The target was a TF-B3 domain-containing protein from Gossypium.

Target sequence: MTEKFKVVLDQIKKEKLRFHHSGGALPTVSSDLPVRDENGRSWKFNCKSEGGNFFSLSGTEWRSFAKSKVNPMVTLYWEEDEHVYTIRVRNF

Starting antibody Fv, numbered sequentially along each chain: VH: EVQLVQSGAEVKKPGESLKISCKGSGYTSKYDYIGWVRQMPGKGLEWMGVIRPYKSIKRYSPSFQGQVTISADKSISTAYLQWSSLKASDTAMYYCARDLGLLDPGFFDYGLAVWGKGTTVTVSS VL: QSVLTQPPSASGTPGQRVTISCSGSSSKFGGYYLYWYQQLPGTAPKLFIYRDDKRPSGVPDRFSGSKSGTSASLAISGLRSEDEADYYCAARVGFYPTWVFGTGTKVTVL

Predicted complex (target, then binder):
């Protein structure tokens, strides 16, 4: 299980999250990133390479996912054994 | 198109062992999961567990943990369901189903979308 | 353990609309996607609805799914004799491919 990012979302990041990651392949062009959450829901986030190992998550499903909580801490993992991206939310 | 071909019907006595099979025909991705579902006569569907054959990673329903063994042979694209000692209450139809997951481009999160025809297991004295 | 409860039966005459409910005992039900399966007598289940309200190719559009926070529904409009079958809701619960099936509903066409 490889952590891709861990971040507390503010209002700006709820619209579009930018993050740095140097380990492993993320899409090199704008594409859907399929992700599974803690309840088993699937999401398709818009994922773009921003260059220099920077990436962004955006789009309608990202905004819908991020909207429900005040300043959630969000962690994205790649789970190699299960072959899936998983996203976890900790509210505070 | 991928199909799942299940082994033939079984008639057994209590205490006997049994291993039934579910073979993928056509293309089966190394990332796919094969699930097992029990249906007792006149009853509903019960999820038993799942295996990712490529890595032999398996998960069981709590109701079936320790009651059956799920295994696979990835070299022949086959999953197995096995009992060491059958009981009369194991009399049921057993389906396998392919969980397509999130990374299949044509079938995003379709769940258990491809089913075998089932294997009837009858356990009687 | 999560339980998905359905009415044991539903019926209608040809051309009517039949609705089947599915409710969960878990507070997490609102976070699940619901799936629906048709099982014709003597056959394997067939996927009819995925992710609450989507139909795979080949499923007639008279089948529709919906979900509100505490329950989900399968609706069959324009009921036909070939719709006489058992119907199951299901949910994929958690990160990994683990499933719960509903108790099942027998639909009878009168």
């Amino acid at each position: 299980m490889t952590e891709k990012f861990k971040v507390v979302l503010d209002q700006i990041k709820k619209e579009k999250l930018r993050f740095h990651h140097s380990g492993g392949a993320l899409p090199t062009v704008s594409s859907d990133l399929p992700v599974r959450d803690e309840n088993g829901r699937s999401w398709k986030f818009n994922c773009k390479s921003e260059g220099g190992n920077f990436f962004s998550l955006s789009g309608t499903e990202w905004r819908s996912f991020a909207k429900s909580k005040v300043n959630p801490m969000v962690t994205l993992y790649w789970e190699e054994d299960e072959h899936v991206y998983t996203i976890r939310v900790r509210n505070f | 198109e991928v199909q799942l071909v299940q082994s033939g019907a079984e008639v057994k006595k209590p205490g006997e062992s049994l291993k039934i099979s579910c073979k993928g025909s056509g293309y089966t991705s190394k990332y796919d999961y094969i699930g097992w579902v029990r249906q007792m006569p006149g009853k509903g569907l019960e999820w038993m567990g799942v295996i990712r054959p490529y890595k032999s990673i398996k998960r069981y329903s709590p109701s079936f943990q320790g009651q059956v063994t799920i295994s696979a042979d990835k070299s022949i694209s086959t999953a197995y369901l096995q009992w060491s000692s059958l009981k009369a209450s194991d009399t049921a139809m057993y389906y396998c189903a392919r969980d397509l997951g999130l990374l299949d481009p044509g079938f995003f999160d379709y769940g258990l979308a491809v089913w075998g025809k089932g294997t009837t297991v009858t356990v009687s004295s | 353990q999560s339980v998905l409860t359905q009415p044991p039966s539903a019926s209608g005459t040809p051309g009517q609309r039949v609705t089947i409910s599915c409710s969960g005992s878990s507070s997490k039900f609102g976070g699940y996607y619901l799936y629906w399966y048709q099982q014709l007598p003597g056959t394997a289940p067939k996927l009819f609805i995925y992710r609450d309200d989507k139909r795979p190719s080949g499923v007639p559009d008279r089948f529709s799914g919906s979900k509100s926070g505490t329950s989900a529904s399968l609706a069959i409009s324009g009921l036909r004799s070939e719709d006489e079958a058992d119907y199951y809701c299901a949910a994929r619960v958690g990160f990994y491919p683990t499933w719960v099936f509903g108790t099942g509903t027998k639909v009878t066409v009168l």

All structures and outcomes below were model predictions rather than laboratory measurements.

The first design combined heavy-chain Leu102→Val/Asp109→Gly. Leu102 had rested against target Pro34, Val35, Arg36 and Ser42, while Asp109 had formed a salt bridge with Arg36 and a hydrogen bond with Ser42. Given these mutations, binding was expected to fall far short of the reference, the best design so far. No reliable binding mode emerged, perhaps because both nonpolar surface and a charge pair were lost.

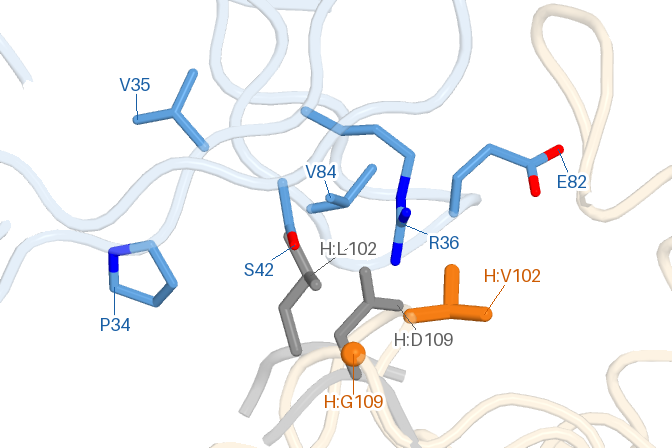
Heavy-chain Leu102→Val/Asp109→Gly overlaid on the reference pose near target Pro34, Val35, Arg36 and Ser42, with old side chains gray, new ones orange and target residues blue. These views use one predicted model apiece and draw its polar contacts as dashes; the description keeps to bonds found in a majority of the models.

In light-chain Gly31→Ala/Tyr96→Glu, the glycine had grazed target Asn39 and Arg41, and the tyrosine had hydrogen-bonded to Glu79 and contacted Glu82. Predicted affinity turned out far lower. The complex was uncertain, but the new carboxylate was plausibly repelled by those target glutamates.

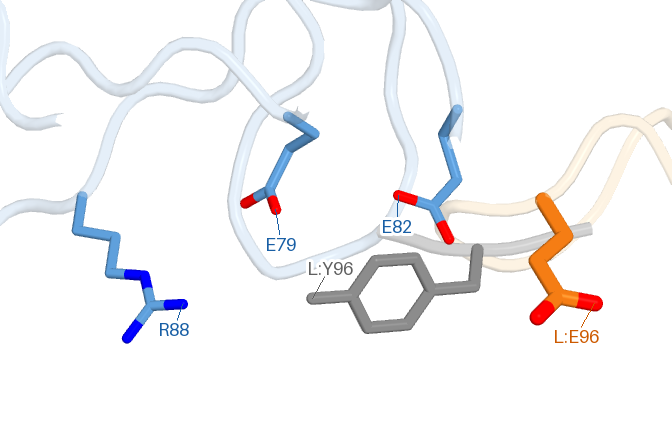
Light-chain Tyr96→Glu beside target Glu79, Glu82 and Arg88.

Heavy-chain Asp109→Gln/light-chain Tyr96→Leu altered the partners of target Arg36, Ser42, Glu79 and Glu82. Incorporating both was predicted to reduce affinity sharply. The placement was unresolved; glutamine lacks the charge for a salt bridge, and leucine offers acids no polar partner.

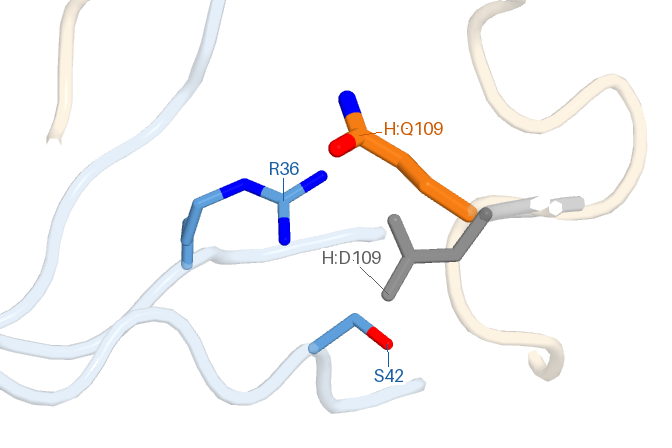
Heavy-chain Asp109→Gln overlaid on the reference pose near target Arg36 and Ser42.

Heavy-chain Tyr33→His/light-chain Arg92→Trp replaced a tyrosine hydrogen-bonded to target Glu82 and an arginine lying against the like-charged target Arg36. In the model, this binder greatly underperformed the reference and had no dependable orientation. Any relief of repulsion was apparently outweighed, possibly by tryptophan's bulk or histidine's shorter reach.

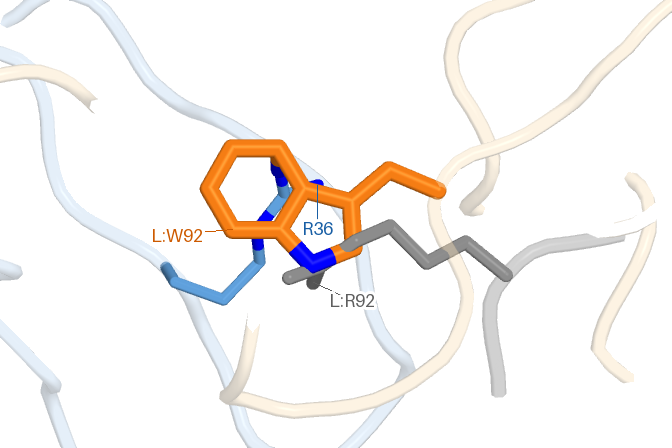
Light-chain Arg92→Trp beside target Arg36.

In light-chain Gly94→Leu/Pro97→Val, the glycine had skimmed target Arg36 through Gly40, and the proline had brushed Glu82. Binding was expected to fall well below the reference. No clear pose resulted; since glycine and proline both shape backbones, the third light-chain binding loop may have been distorted.

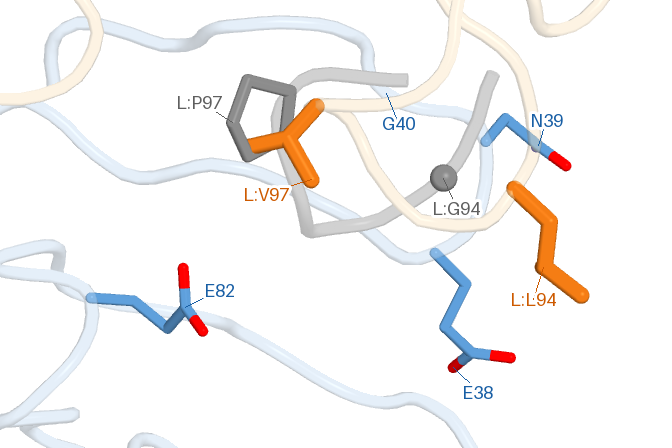
Light-chain Gly94→Leu/Pro97→Val overlaid on the reference pose near target Glu38, Asn39, Gly40 and Glu82.

Heavy-chain Phe108→Gly/light-chain Gly94→His removed a ring lying against target Pro34, Ser42 and Lys44 and added one beside the target's Glu38–Gly40 turn. Computed affinity was much lower. Without a trustworthy structure, lost packing and new crowding were both possible causes.

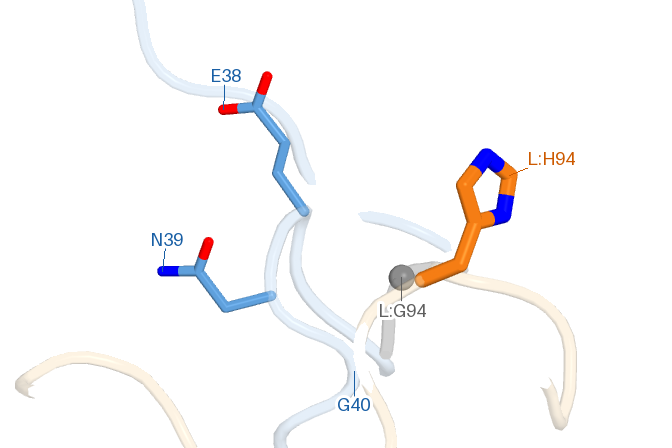
Light-chain Gly94→His beside target Glu38, Asn39 and Gly40.

Heavy-chain Arg52→Ser/Asp109→Lys changed an arginine hydrogen-bonded to the backbone of target Glu80 and Asp81, and the aspartate paired with target Arg36. The mutations were predicted to weaken binding greatly, and the pose became uncertain. Serine was probably too short, while lysine would set positive charge against positive charge.

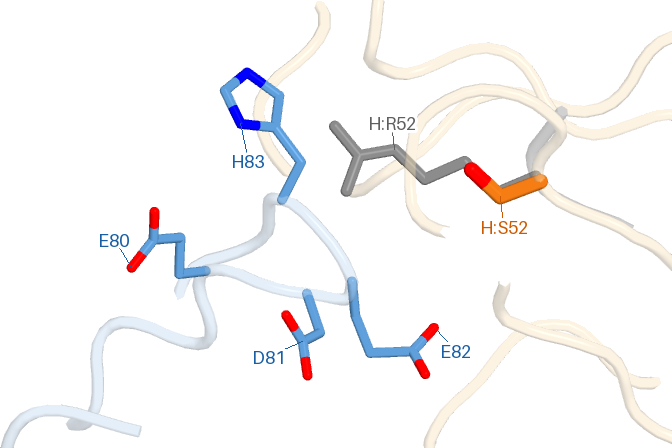
Heavy-chain Arg52→Ser overlaid on the reference pose near target Glu80, Asp81, Glu82 and His83.

In heavy-chain Tyr31→Phe/Arg59→Lys, the original residues had respectively contacted target His83 and formed a salt bridge with Glu82. The modelled binder performed far worse than the reference. No convincing complex was available to explain so large an effect from such conservative substitutions.

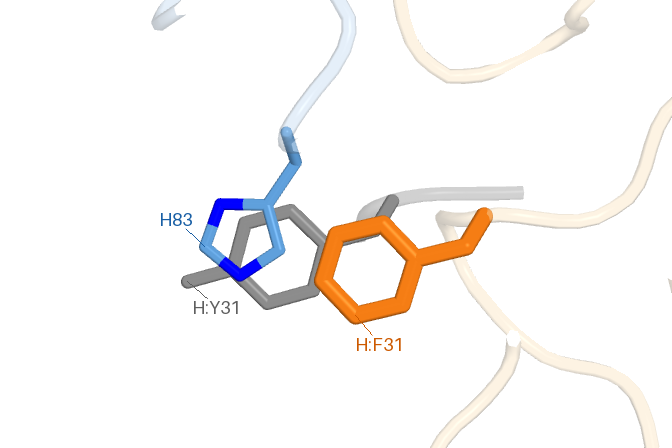
Heavy-chain Tyr31→Phe beside target His83.

Light-chain Phe95→Glu/Tyr96→Asn replaced two aromatics, the first covering target Arg36, Asp37, Glu38, Thr86 and Arg88, the second meeting Glu79 and Glu82. Expected binding fell far short of the reference. The arrangement was indeterminate, but a broad packing surface had probably been exchanged for charge near the target's acids.

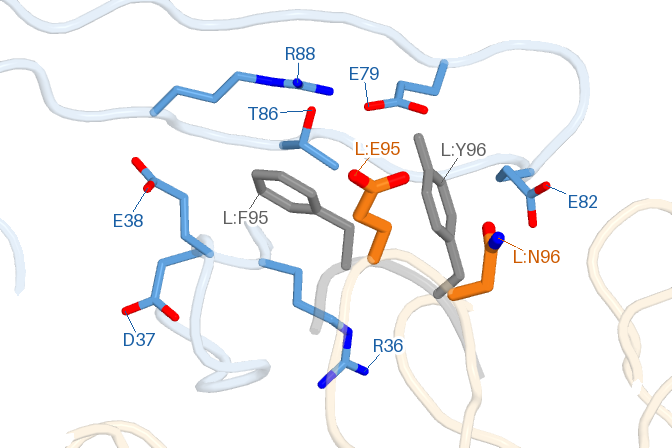
Light-chain Phe95→Glu/Tyr96→Asn overlaid on the reference pose near target Arg36, Glu38, Glu79, Glu82, Thr86 and Arg88.

Heavy-chain Leu103→Thr/light-chain Gly94→Ile involved the leucine against target His83 and the glycine beside the Glu38–Gly40 turn. Predicted affinity proved much lower, with no settled pose. Threonine offers less nonpolar surface, and branched isoleucine may not have fitted in glycine's place.

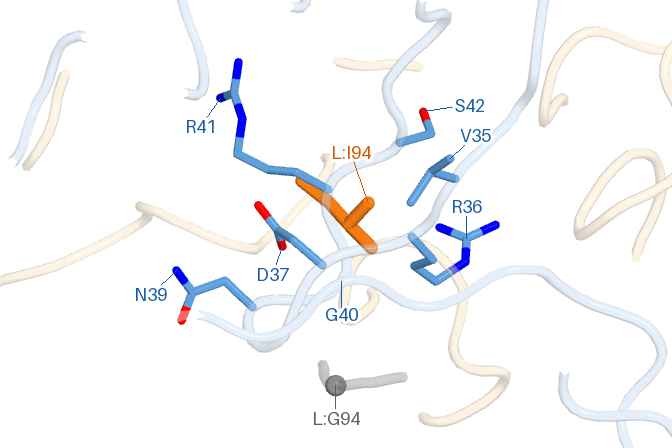
Light-chain Gly94→Ile overlaid on the reference pose near target Arg36, Asp37, Asn39 and Gly40.

Heavy-chain Tyr33→Phe/light-chain Tyr96→Phe removed the hydroxyls bonded to target Glu82 and Glu79, respectively. This was predicted to reduce affinity. Both rings contacted Glu82, while heavy-chain Arg52 and Leu103 newly reached target His83 and Trp78. The likely cost was losing two hydrogen bonds with no polar interaction in exchange.

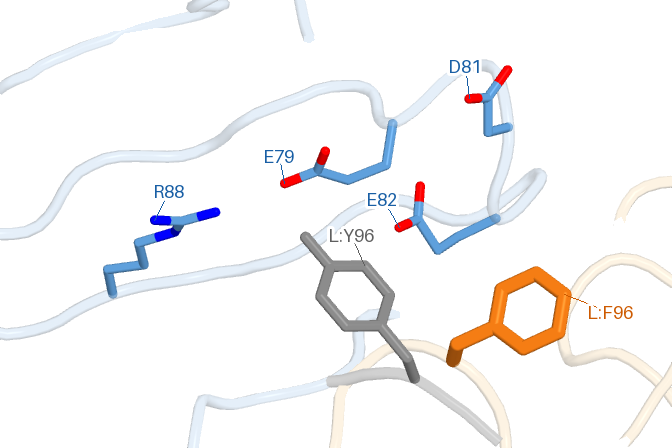
Light-chain Tyr96→Phe beside target Glu79, Asp81, Glu82 and Arg88.

Heavy-chain Arg59→Met/Asp109→Asn neutralized the salt-bridge partners of target Glu82 and Arg36. The binder underperformed the reference in the prediction. Its pose was unreliable, but the roughly preserved side-chain sizes suggested that at least one charge mattered.

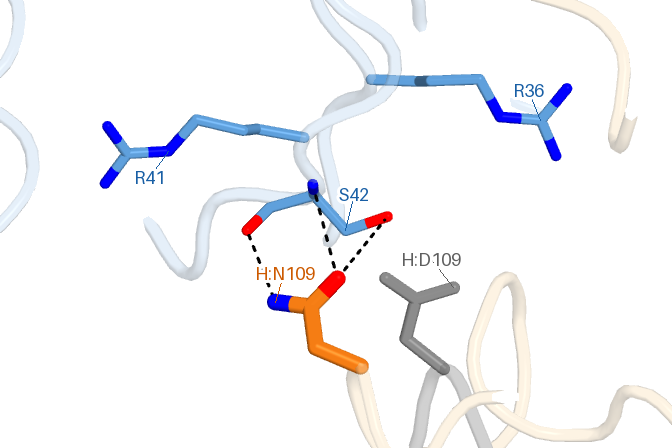
Heavy-chain Asp109→Asn beside target Arg36, Arg41 and Ser42.

Heavy-chain Asp109→Tyr/light-chain Tyr96→His again changed the residues facing target Arg36 and Glu79. The variant was expected to bind far more weakly than the reference and could not be placed with confidence. Tyrosine put bulk where a compact anion had been, and histidine, usually neutral, may have offered the target's acids little.

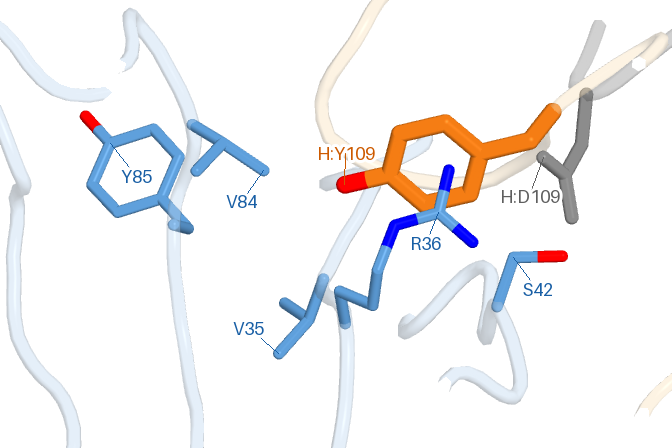
Heavy-chain Asp109→Tyr overlaid on the reference pose near target Val35, Arg36, Ser42 and Val84.

Heavy-chain Leu103→Arg/light-chain Arg92→Glu altered the neighbors of target His83 and Arg36. Computed affinity turned out far lower, leaving the contacts undefined. Although glutamate could in principle pair with Arg36, any benefit may have been masked by losing the leucine or the light-chain arginine's packing.

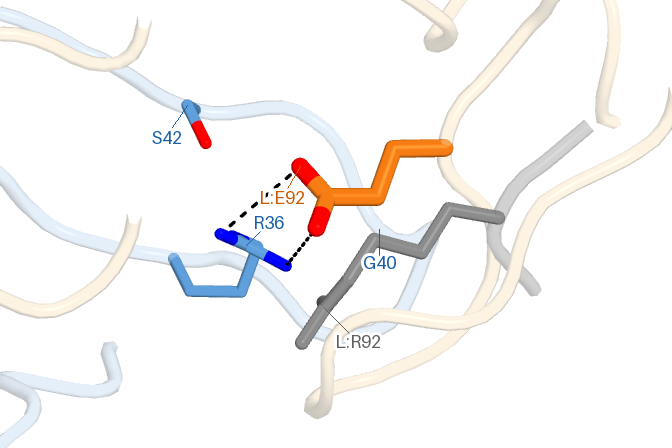
Light-chain Arg92→Glu beside target Arg36, Gly40 and Ser42.

In light-chain Tyr33→Arg/Gly94→Gln, the tyrosine had lain against target Arg41 and Ser42, bonding to the latter's backbone, and the glycine had bordered the Glu38–Gly40 turn. The pair was predicted to reduce affinity greatly. No credible pose remained; target Arg41 may have repelled the arginine, and glutamine may have crowded the turn.

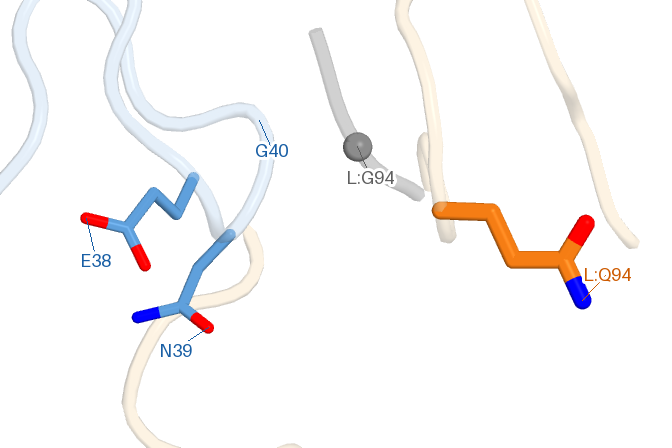
Light-chain Gly94→Gln overlaid on the reference pose near target Glu38, Asn39 and Gly40.

Light-chain Arg51→Glu/Phe95→Tyr changed a hydrogen-bond donor to target Ser42 and the ring spanning Arg36 to Glu38, Thr86 and Arg88. The modelled binder underperformed the reference. Glu51 made no lasting contact, Tyr95 kept all but target Arg36, and heavy-chain Phe108 lost its packing. New hydrogen bonds, from heavy-chain Phe107 to target Lys44 and light-chain Arg92 to target Gly40, apparently did not compensate.

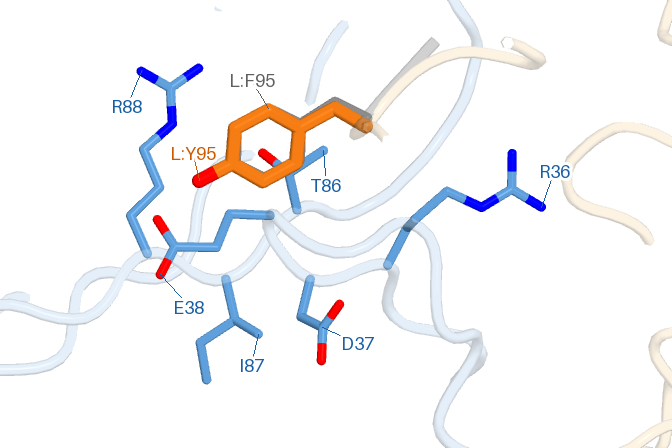
Light-chain Phe95→Tyr beside target Arg36, Asp37, Glu38, Thr86 and Arg88.

Heavy-chain Tyr33→Trp/light-chain Tyr96→Arg replaced the tyrosines hydrogen-bonded to target Glu82 and Glu79. This design was expected to surpass the reference in binding, and it became the new reference. Both hydrogen bonds disappeared, but both new residues lay against Glu82, and Arg96 formed a salt bridge with it. Light-chain Phe95 shifted from target Asp37 toward Glu79 and Glu82. A cation probably suited this acidic patch, although tryptophan's larger surface may also have contributed.

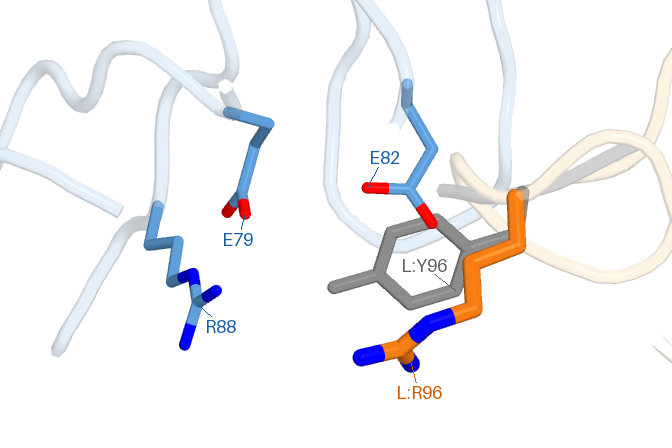
Light-chain Tyr96→Arg beside target Glu79, Glu82 and Arg88.

On that background, light-chain Tyr33→Gln/Lys54→Glu changed the tyrosine at target Arg41 and Ser42 and a lysine with no stable target contact. Predicted affinity turned out higher, and both mutations were kept. Gln33 preserved the Arg41 contact and the bond to Ser42's backbone while adding one to its side chain. Light-chain Tyr32 also gained a backbone hydrogen bond to target Arg41. The neutral amide plausibly suited this polar strand edge; Glu54 made no steady contact, though a longer-range electrostatic contribution could not be excluded.

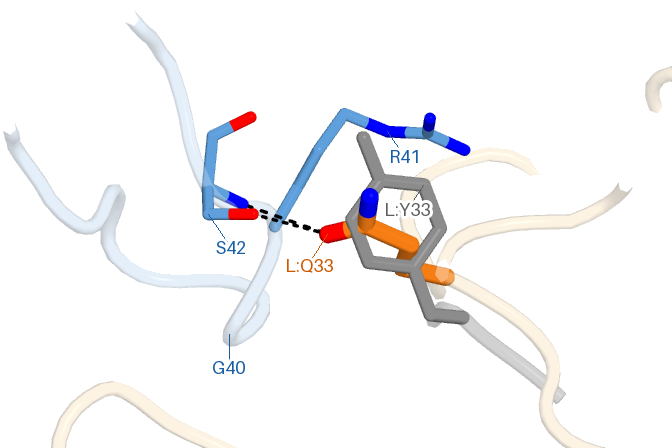
Light-chain Tyr33→Gln beside target Gly40, Arg41 and Ser42.

The best design overall thus carried heavy-chain Tyr33→Trp and light-chain Tyr33→Gln/Lys54→Glu/Tyr96→Arg. It was predicted to bind far better than the starting antibody, with moderate confidence in its interface.

Final sequence: VH: EVQLVQSGAEVKKPGESLKISCKGSGYTSKYDWIGWVRQMPGKGLEWMGVIRPYKSIKRYSPSFQGQVTISADKSISTAYLQWSSLKASDTAMYYCARDLGLLDPGFFDYGLAVWGKGTTVTVSS VL: QSVLTQPPSASGTPGQRVTISCSGSSSKFGGYQLYWYQQLPGTAPKLFIYRDDERPSGVPDRFSGSKSGTSASLAISGLRSEDEADYYCAARVGFRPTWVFGTGTKVTVL

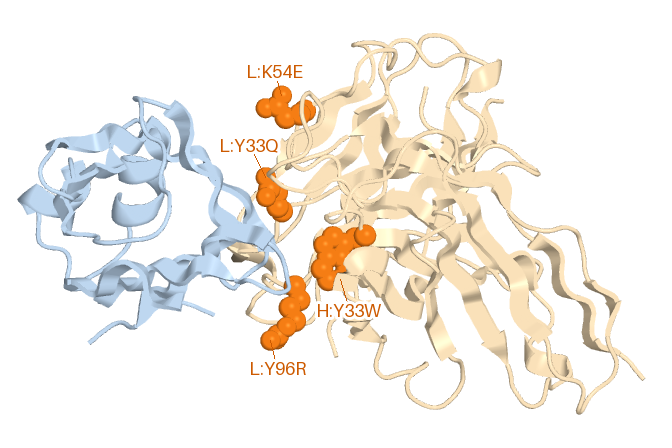
The final complex, with the target pale blue, the binder pale orange and side chains differing from the start as orange spheres.

The predictions favored a binder matched to two differently charged regions, although the paired mutations left individual contributions inferred. The target's acidic Glu79–Glu82 segment called for arginines at heavy-chain 52 and 59 and light-chain 96, with tryptophan at heavy-chain 33 alongside. Around target Arg36, Arg41 and Ser42, the favored partners were aspartate at heavy-chain 109 and hydrogen-bonding glutamine and arginine at light-chain 33 and 51. In the final model, light-chain Arg51 and Asp52 also formed salt bridges with target Glu61 and Arg41, respectively. Nonpolar packing came from heavy-chain Leu102 and Phe108 near target Pro34, heavy-chain Tyr31 and Leu103 at target His83, and light-chain Phe95 across target Arg36 and Thr86.

The predictions disfavored designs that replaced heavy-chain Asp109 or Arg59, shrank the packing residues, added a side chain at light-chain Gly94, or put an acidic or neutral substitute at light-chain 96. Neither design replacing light-chain Arg92 improved predicted binding, so its apparent charge conflict with target Arg36 was not sufficient grounds for removing it.